# Editing a nanobody against ribonuclease P protein

The target is the ribonuclease P protein component of Candidatus Ornithobacterium hominis.

Target sequence: MKHKFPKKEKLIHKKRFDFLFSEGKSLKSYPIQAIYLSLEMPCFADFQASNHSEVAFAVPKRHFKKAVDRNKIKRRMREAFRLNKRKLKGNFIIIFIYKSRSYSDYIMVEKSIIHLLEEINEKALS

Starting nanobody, numbered sequentially along the chain: QVQLQESGGGVVGPGGSLRLACAFSGRAGGADMMAWFRQTPGEERDFVAAIIGDVDFISYGDFVEGRFTITRDNAKNTVNLQMNFLKPEDTADYYCAAKNFVGEDEGVVYWGQGTQVTVSS

The two are predicted to dock like this:
Amino acid sequence: MKHKFPKKEKLIHKKRFDFLFSEGKSLKSYPIQAIYLSLEMPCFADFQASNHSEVAFAVPKRHFKKAVDRNKIKRRMREAFRLNKRKLKGNFIIIFIYKSRSYSDYIMVEKSIIHLLEEINEKALS
Amino acid sequence: QVQLQESGGGVVGPGGSLRLACAFSGRAGGADMMAWFRQTPGEERDFVAAIIGDVDFISYGDFVEGRFTITRDNAKNTVNLQMNFLKPEDTADYYCAAKNFVGEDEGVVYWGQGTQVTVSS
């Protein structure tokens, strides 16, 4: 009966992926692409479970067949985000996808991440 | 052009298992995001599971409660949904969906035709 309501956390999780699939936006800054969605959209107002952004990092297996290589690239992207996440104005779901078939050094990865965060800020304010 | 084809639906008793498969056709490499949704007549589509970046990010809908597992087979360009401990409430049409964020078809969602799962009480 009334005790069958989804937990607040579960409902927010479902809405995030429904909206990410339908409303998610994309930005590119070689070698990285970001797919993102603002958690501050009105549809999330009643179910905000987090006061920080939620991020994931993906490296296509078709570009890098060895798991050790993919994990190395993910670690670089994760570190770059961790060091620069304070630049992000607001709370978002962000999926960073590495699109290159070759390694990029950390400096290039970090520049790409910073640029993507700044563009996300600009697109969210407009 | 992306075309999705689901298979593996059928009729099963409560507590049973089914394995759904979704194959891409006409495109090498597959989509960046693949998902399963389900729908009963007259209701909105419910999110079941998604996989992004070749298994780097996996998520499940609330009702799954650990009973389903999504996997991706890159060699066959398929995404599978293993469904265990099925309940009558899981009766629905199950749809595979794909979204690509590369190559200017951003925002386009591709849908399969669906496969019926019936859990008879």

Every structure and binding outcome described here comes from computation, not from experiment.

## Mutant 1

Gly30→Trp, in CDR1, leaves predicted binding about the same. The glycine has no steady contact with the target, and the much larger tryptophan only grazes target Arg62, apparently burying too little surface to matter. The starting design remains the running best.

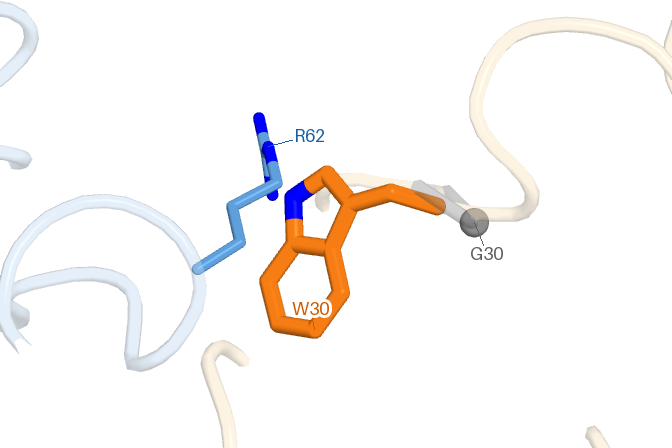
Gly30→Trp beside target Arg62, with the old side chain gray, the new one orange and target residues blue. The close-ups each come from a single predicted structure, whose polar contacts are dashed; the description keeps to bonds found in a majority of the models.

## Mutant 2

Phe101→Met, in CDR3, is expected to make little difference. Like phenylalanine, methionine packs against target Ile35 and hydrogen-bonds through its backbone to target Gln33, so the aromatic ring seems dispensable in this pose. Binder Glu106 gains a salt bridge to target Lys28, while binder Asp54 loses its bridge to target Arg62. Phe101 stays.

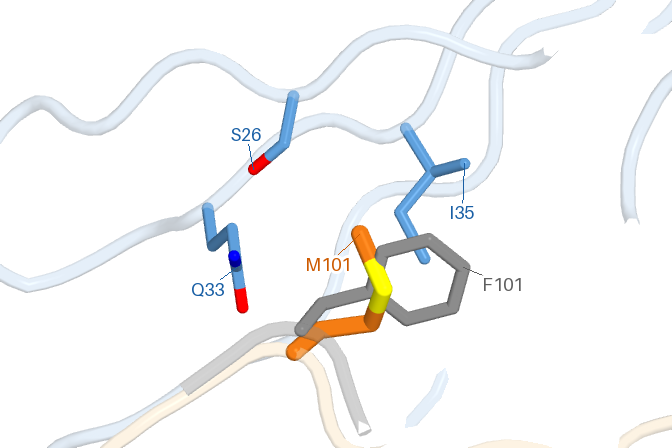
Phe101→Met with target Ser26, Gln33 and Ile35.

## Mutant 3

With Asp54→Glu + Asp56→Glu in CDR2, predicted binding holds level. Both side chains lengthen but stay negative, matching a basic part of the target. Glu54 keeps the salt bridge to target Arg62 and adds packing there and on Pro60. Glu56 trades a bridge to target Lys74 for packing on Lys61, and binder Asp46 loses its bridge to target Lys14. Gains and losses may cancel, and neither edit is kept.

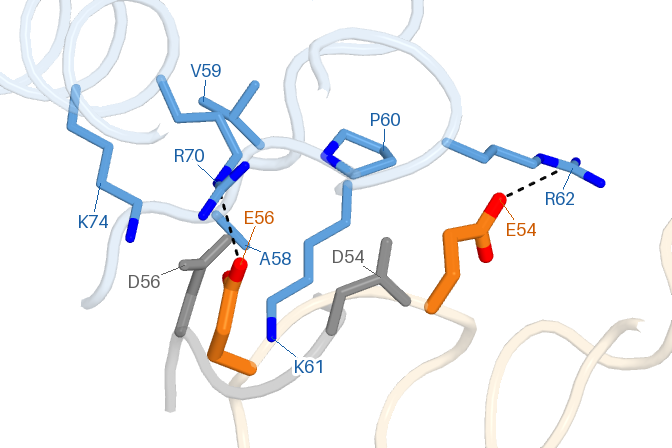
Asp54→Glu + Asp56→Glu with target Pro60, Lys61, Arg62 and Lys74.

## Mutant 4

Gly30→Asp + Gly53→Val + Asp56→Ile + Val109→Trp is predicted to bind worse. No reliable docked structure emerges, so the new contacts are unknown. The binder's glycines had no steady target contacts, but Asp56 paired with target Lys74, and Val109 lay against target Phe21. Lost charge or added bulk could be responsible, and the set is dropped.

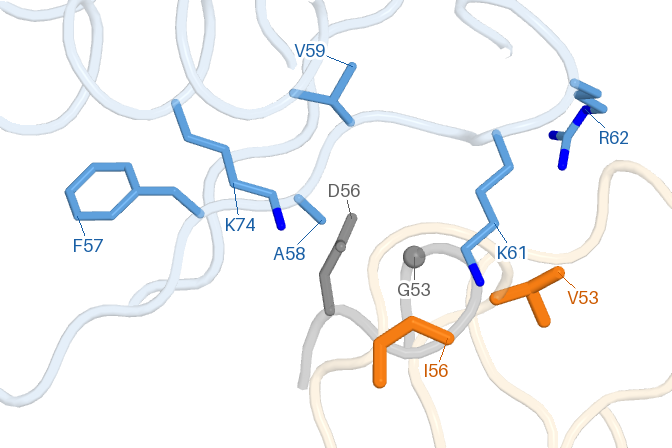
Asp56→Ile and Gly53→Val, laid onto the earlier design's pose, near target Val59, Lys61, Arg62 and Lys74.

## Mutant 5

Asp105→Leu, in CDR3, is predicted to bind better. The aspartate had no steady partner. Leucine packs on target Lys25 and Leu27, and its backbone hydrogen-bonds to that of target Ser26. Lysine's long carbon stem can be a good neighbor for a nonpolar side chain, and this packing probably helps hold the loop against the target's strand. Binder Met33, Val55 and Glu106 also gain packing. This mutant becomes the running best.

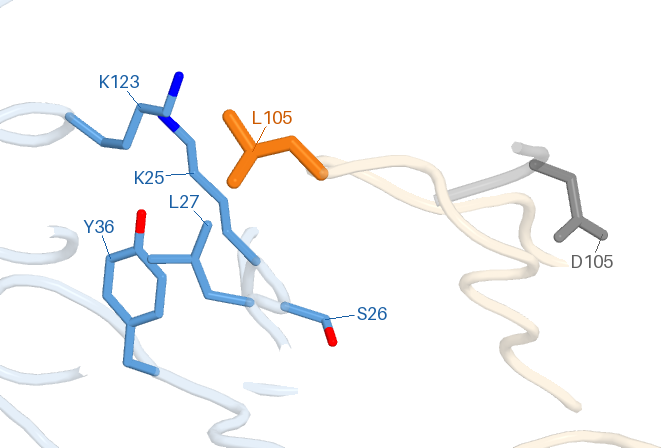
Asp105→Leu, with the old binder laid onto the new pose, beside target Lys25, Ser26 and Leu27.

## Mutant 6

Asp56→Tyr is expected to hurt badly. In the running best, this CDR2 aspartate hydrogen-bonds to the backbone of target Val59 and forms a salt bridge with target Arg70. Tyrosine instead packs on target Pro60 and Ile97, and binder Leu105 loses its backbone bond to target Ser26. A bulky neutral ring seems a poor substitute for the charged anchor, so Asp56 stays.

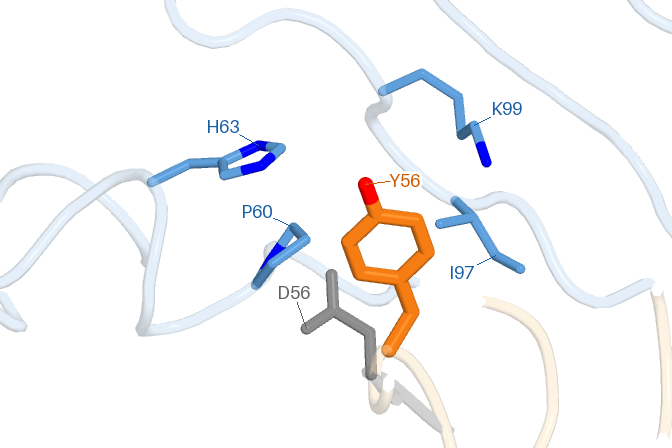
Asp56→Tyr, with the old binder laid onto the new pose, near target Pro60, His63, Ile97 and Lys99.

## Mutant 7

Predicted binding is worse with Ala35→Gln. The small CDR1 alanine rests against target Phe21, whereas glutamine makes no steady contact and the nanobody shifts. Binder Ala50 and Ile52 now meet that ring, but binder Met33 leaves target Leu20 and Ile35. The site probably has no room for a longer, polar side chain, and Ala35 is retained.

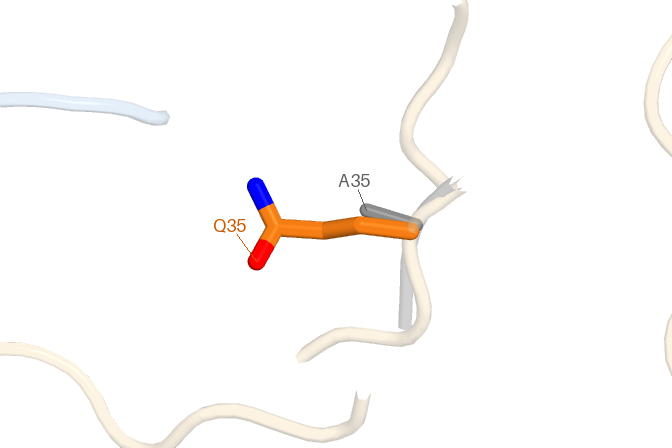
Ala35→Gln, with the old binder laid onto the new pose and no target residue close enough to draw.

## Mutant 8

Ala98→Leu + Phe101→Arg + Leu105→Asp + Val109→Pro, all in CDR3, is expected to hurt. Position 98 still only brushes target Phe21, and position 109 still packs on it. However, the pose moves: Arg101 loses phenylalanine's contacts with target Gly24, Lys25, Ser26 and Ile35, and Asp105 loses leucine's hold on the strand. Reversing mutant 5 plausibly contributes, though the edits cannot be separated. None is kept.

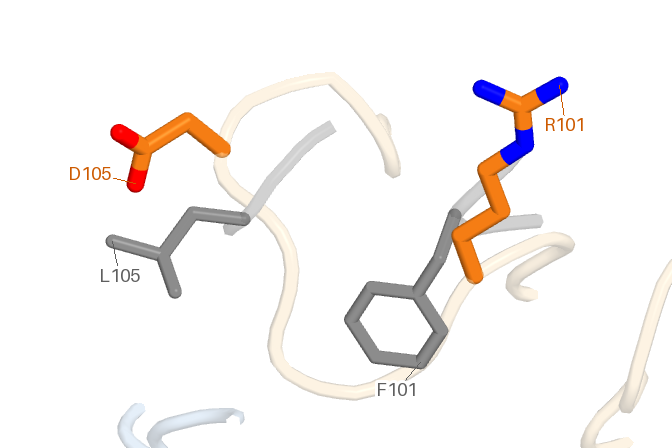
Phe101→Arg and Leu105→Asp, with the old binder laid onto the new pose and no target residue near enough to show.

## Mutant 9

Met33→Ile + Phe57→Met is expected to help. In CDR1, Ile33 keeps methionine's contact with target Phe21 but gives up Leu20 and Ile35. In CDR2, Met57 retains the ring's packing on target Phe17, Ala56 and Ile95 and adds Ala58, perhaps because a flexible chain follows this surface more closely. Binder Val55 now packs on target Ala58 and Pro60, and binder Asp56 pairs with target Lys61. Either edit could account for the gain, and both enter the running best.

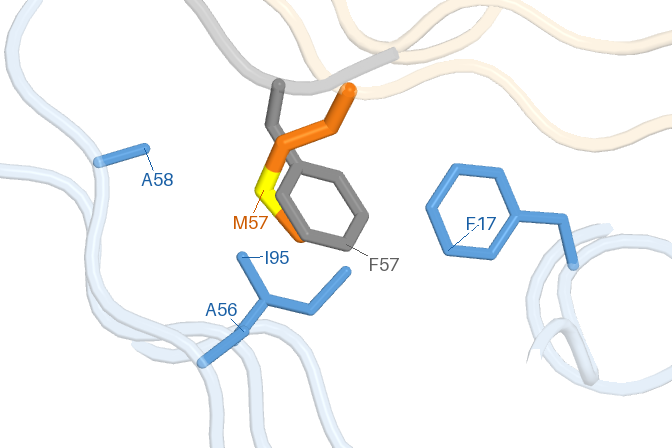
Phe57→Met against target Phe17, Ala56, Ala58 and Ile95.

## Mutant 10

Asp32→Glu + Asp54→Glu + Ala98→Gly + Phe101→Leu is predicted to bind far worse. Glu32 loses a faint contact with target Gln33 and Ile35, Glu54 switches its salt bridge from target Arg62 to Lys99, and Gly98 still only skims target Phe21. Leu101 keeps target Ile35 and forms backbone bonds, but no longer packs on target Gly24, Lys25 and Ser26. As the pose shifts, binder Ile52 leaves target Ile95 and binder Met57 leaves target Phe17 and Ala58. That lost hydrophobic packing may explain the drop, and the set is discarded.

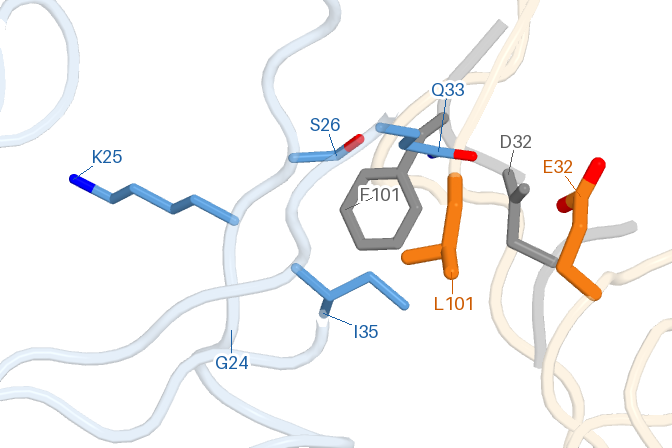
Phe101→Leu and Asp32→Glu with target Gly24, Lys25, Ser26, Gln33 and Ile35.

## Mutant 11

Asp32→Ser, alone, is expected to hurt greatly. The CDR1 aspartate makes only glancing contact with target Gln33 and Ile35, and serine makes no steady contact, which hardly explains so large an effect. Farther away, though, binder Leu105 loses its packing and backbone bond to the target's strand. Asp32 may support CDR3 indirectly, and it stays.

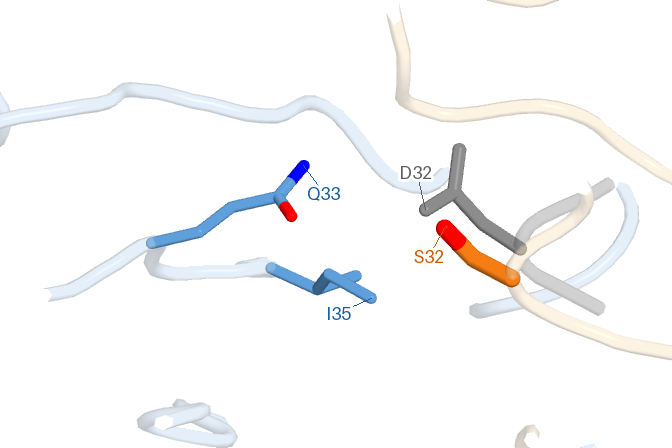
Asp32→Ser near target Gln33 and Ile35.

## Mutant 12

For Ala50→Gly + Asp54→Ser + Phe101→Val + Glu106→Asp, the prediction is far worse binding. Every side chain shrinks. Gly50 loosens the contact with target Phe17, Ser54 loses the bridge to target Arg62, Val101 keeps target Ile35 but lets go of target residues 24–26, and Asp106 no longer reaches target Lys25. The nanobody shifts, and its Leu105 releases the strand. The losses probably add up, and the running best stands.

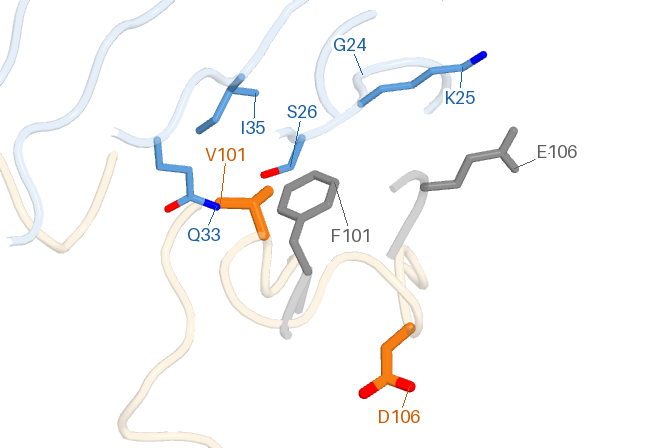
Phe101→Val and Glu106→Asp with target Gly24, Lys25, Ser26, Gln33 and Ile35.

## Mutant 13

Asp54→Gln + Asp56→Glu + Ile58→Thr + Glu104→Ser is predicted to bind better. Gln54 exchanges the bridge to target Arg62 for packing on target Pro60, while Glu56 preserves the packing and salt bridge with target Lys61. Thr58 and Ser104, like their predecessors, only brush target Phe17 and Ser26, respectively. These contacts do not explain the gain, although they suggest the Arg62 bridge is expendable. All four edits join the running best.

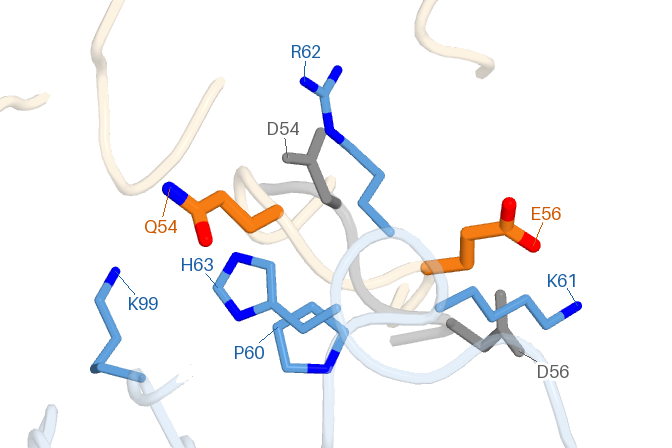
Asp54→Gln and Asp56→Glu with target Pro60, Lys61 and Arg62.

## Mutant 14

Gln54→Glu + Val109→Ile produces no clear change in predicted binding. Glu54 keeps target Pro60 and adds salt bridges to target Arg62 and Lys99, while Ile109 packs on target Phe21 as valine did. Binder Ile33 loses its contact with target Leu20. Salt bridges at a protein's surface compete with water and may yield little net benefit. The running best is unchanged.

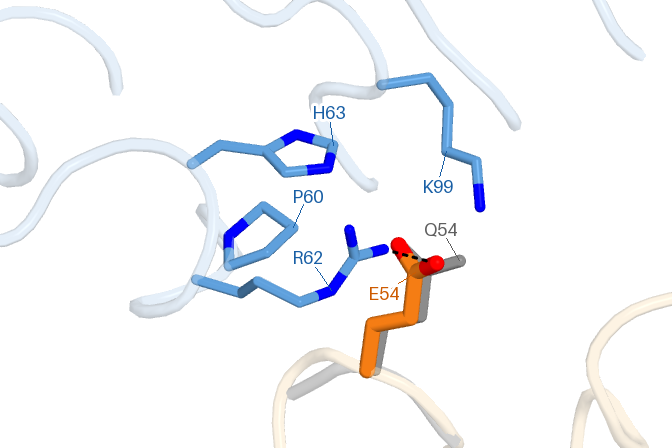
Gln54→Glu among target Pro60, Arg62, His63 and Lys99.

## Mutant 15

Val55→Leu + Ser59→Thr + Phe101→Leu + Leu105→Thr is expected to hurt severely. The model cannot place this mutant with confidence. Each replaced binder residue had a role: Val55 packed on target Ala58 and Pro60, Ser59 bonded to the backbone of target Lys14, and Phe101 and Leu105 covered the strand around target Ser26. Disturbing both CDR2 and CDR3 may be too much, and nothing is carried forward.

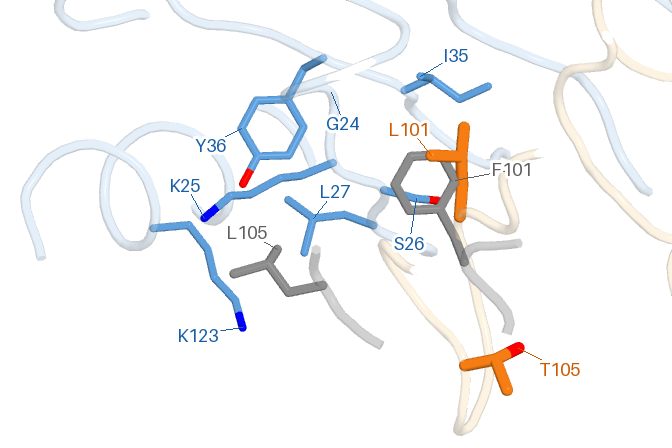
Phe101→Leu and Leu105→Thr with target Lys25, Ser26, Leu27, Ile35 and Lys123.

## Mutant 16

Val55→Ile is predicted to bind worse. Isoleucine keeps valine's packing on target Ala58 and Pro60 and also reaches target Ile97. Yet binder Ile52 loses target Ile95, binder Glu56 loses its bridge to target Lys61, and binder Ile33 loses target Leu20. The extra carbon may nudge CDR2 out of place, costing more than it adds. Val55 stays.

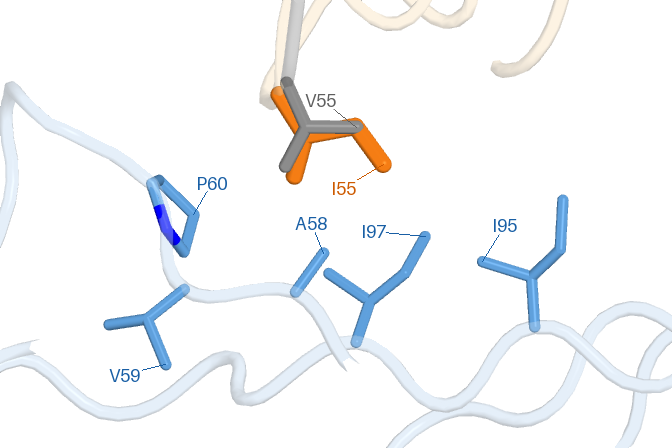
Val55→Ile with target Ala58, Pro60, Ile95 and Ile97.

## Mutant 17

Gln54→Glu + Met57→Trp is expected to hurt. Glu54 again bridges to target Arg62 and Lys99. Trp57 keeps target Ile95 and reaches Lys8, Ala56 and Ala58, but abandons Phe17, and binder Ile52 comes off target Ile95. Since Glu54 was tolerated in mutant 14, the bulky tryptophan is the likelier cause. Neither edit is adopted.

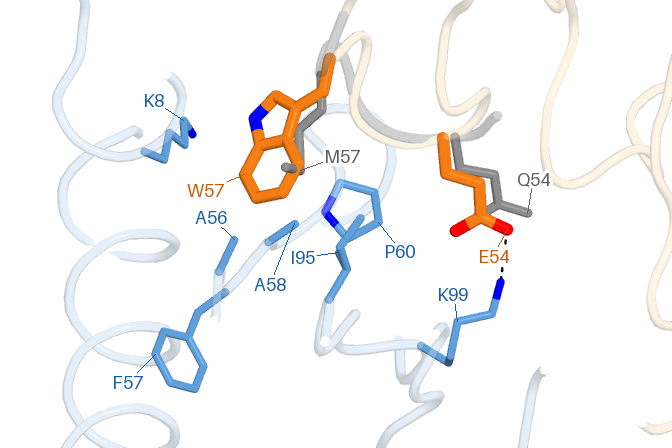
Met57→Trp and Gln54→Glu with target Lys8, Ala56, Ala58, Pro60, Ile95 and Lys99.

## Mutant 18

Asp32→Ile + Ile33→Asn + Glu56→Val + Ser59→Thr is predicted to bind far worse. No dependable pose is found. In the running best, Asp32 hydrogen-bonds to target Gln33, Ile33 packs on target Leu20 and Phe21, Glu56 pairs with target Lys61, and Ser59 fits against target Lys14 and Phe17. Reversing the polarity of the first three plausibly spoils these matches, though no single edit can be blamed. The set is dropped.

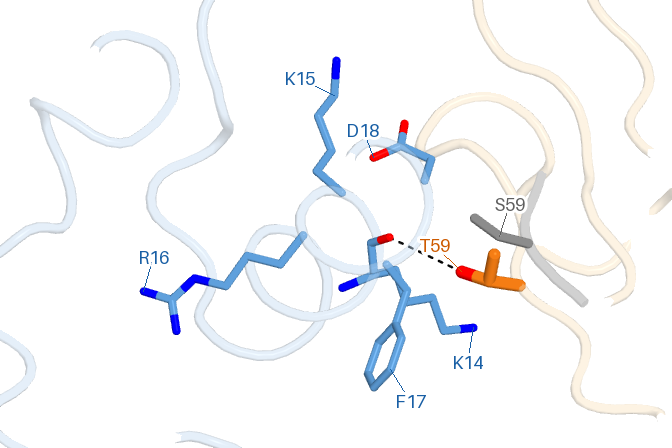
Ser59→Thr beside target Lys14, Lys15, Phe17 and Asp18.

## What this target wants from a binder

The overall best is mutant 13, carrying Met33→Ile + Asp54→Gln + Asp56→Glu + Phe57→Met + Ile58→Thr + Glu104→Ser + Asp105→Leu. Its modelled interface is confident, and it is predicted to bind far better than the starting nanobody.

Final sequence: QVQLQESGGGVVGPGGSLRLACAFSGRAGGADIMAWFRQTPGEERDFVAAIIGQVEMTSYGDFVEGRFTITRDNAKNTVNLQMNFLKPEDTADYYCAAKNFVGSLEGVVYWGQGTQVTVSS

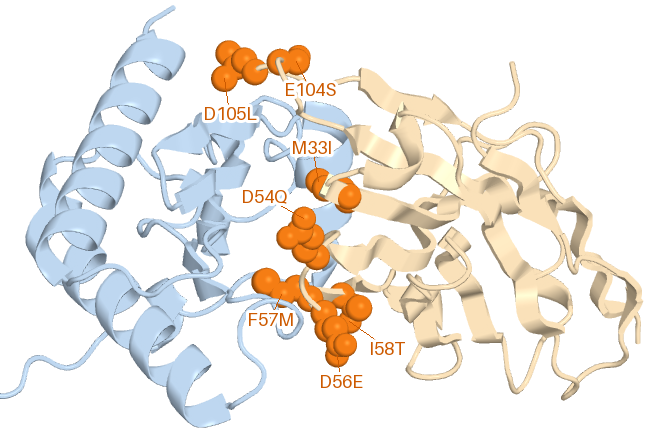
The final complex, with the target pale blue, the binder pale orange and side chains that differ from the start as orange spheres.

The predictions favor a close, largely nonpolar fit around the target's helical Phe17 and Phe21. Binder Ile33, Ala35, Phe37, Ala97, Lys99 and Val109 surround Phe21, with a small side chain preferred at 35. Binder Ala50, Ile52, Met57 and Ser59 cover Phe17, and Ile52 and Met57 also reach target Ile95. Methionine appears to suit 57 better than tryptophan, and valine suits 55 better than isoleucine.

At the target's Lys25–Leu27 strand, the predictions favor leucine at binder 105, with its backbone bond to target Ser26, and a sizeable hydrophobic residue at binder 101. They also favor aspartate at binder 32 and an acidic side chain at binder 56, facing the basic loop around target Lys61. Binder 54 can be neutral or acidic.

In these models, the things to avoid are extra bulk at snug sites, stripping the charge from binder 32 or 56, and any local gain that pulls CDR2 off the hydrophobic patch or CDR3 off the strand.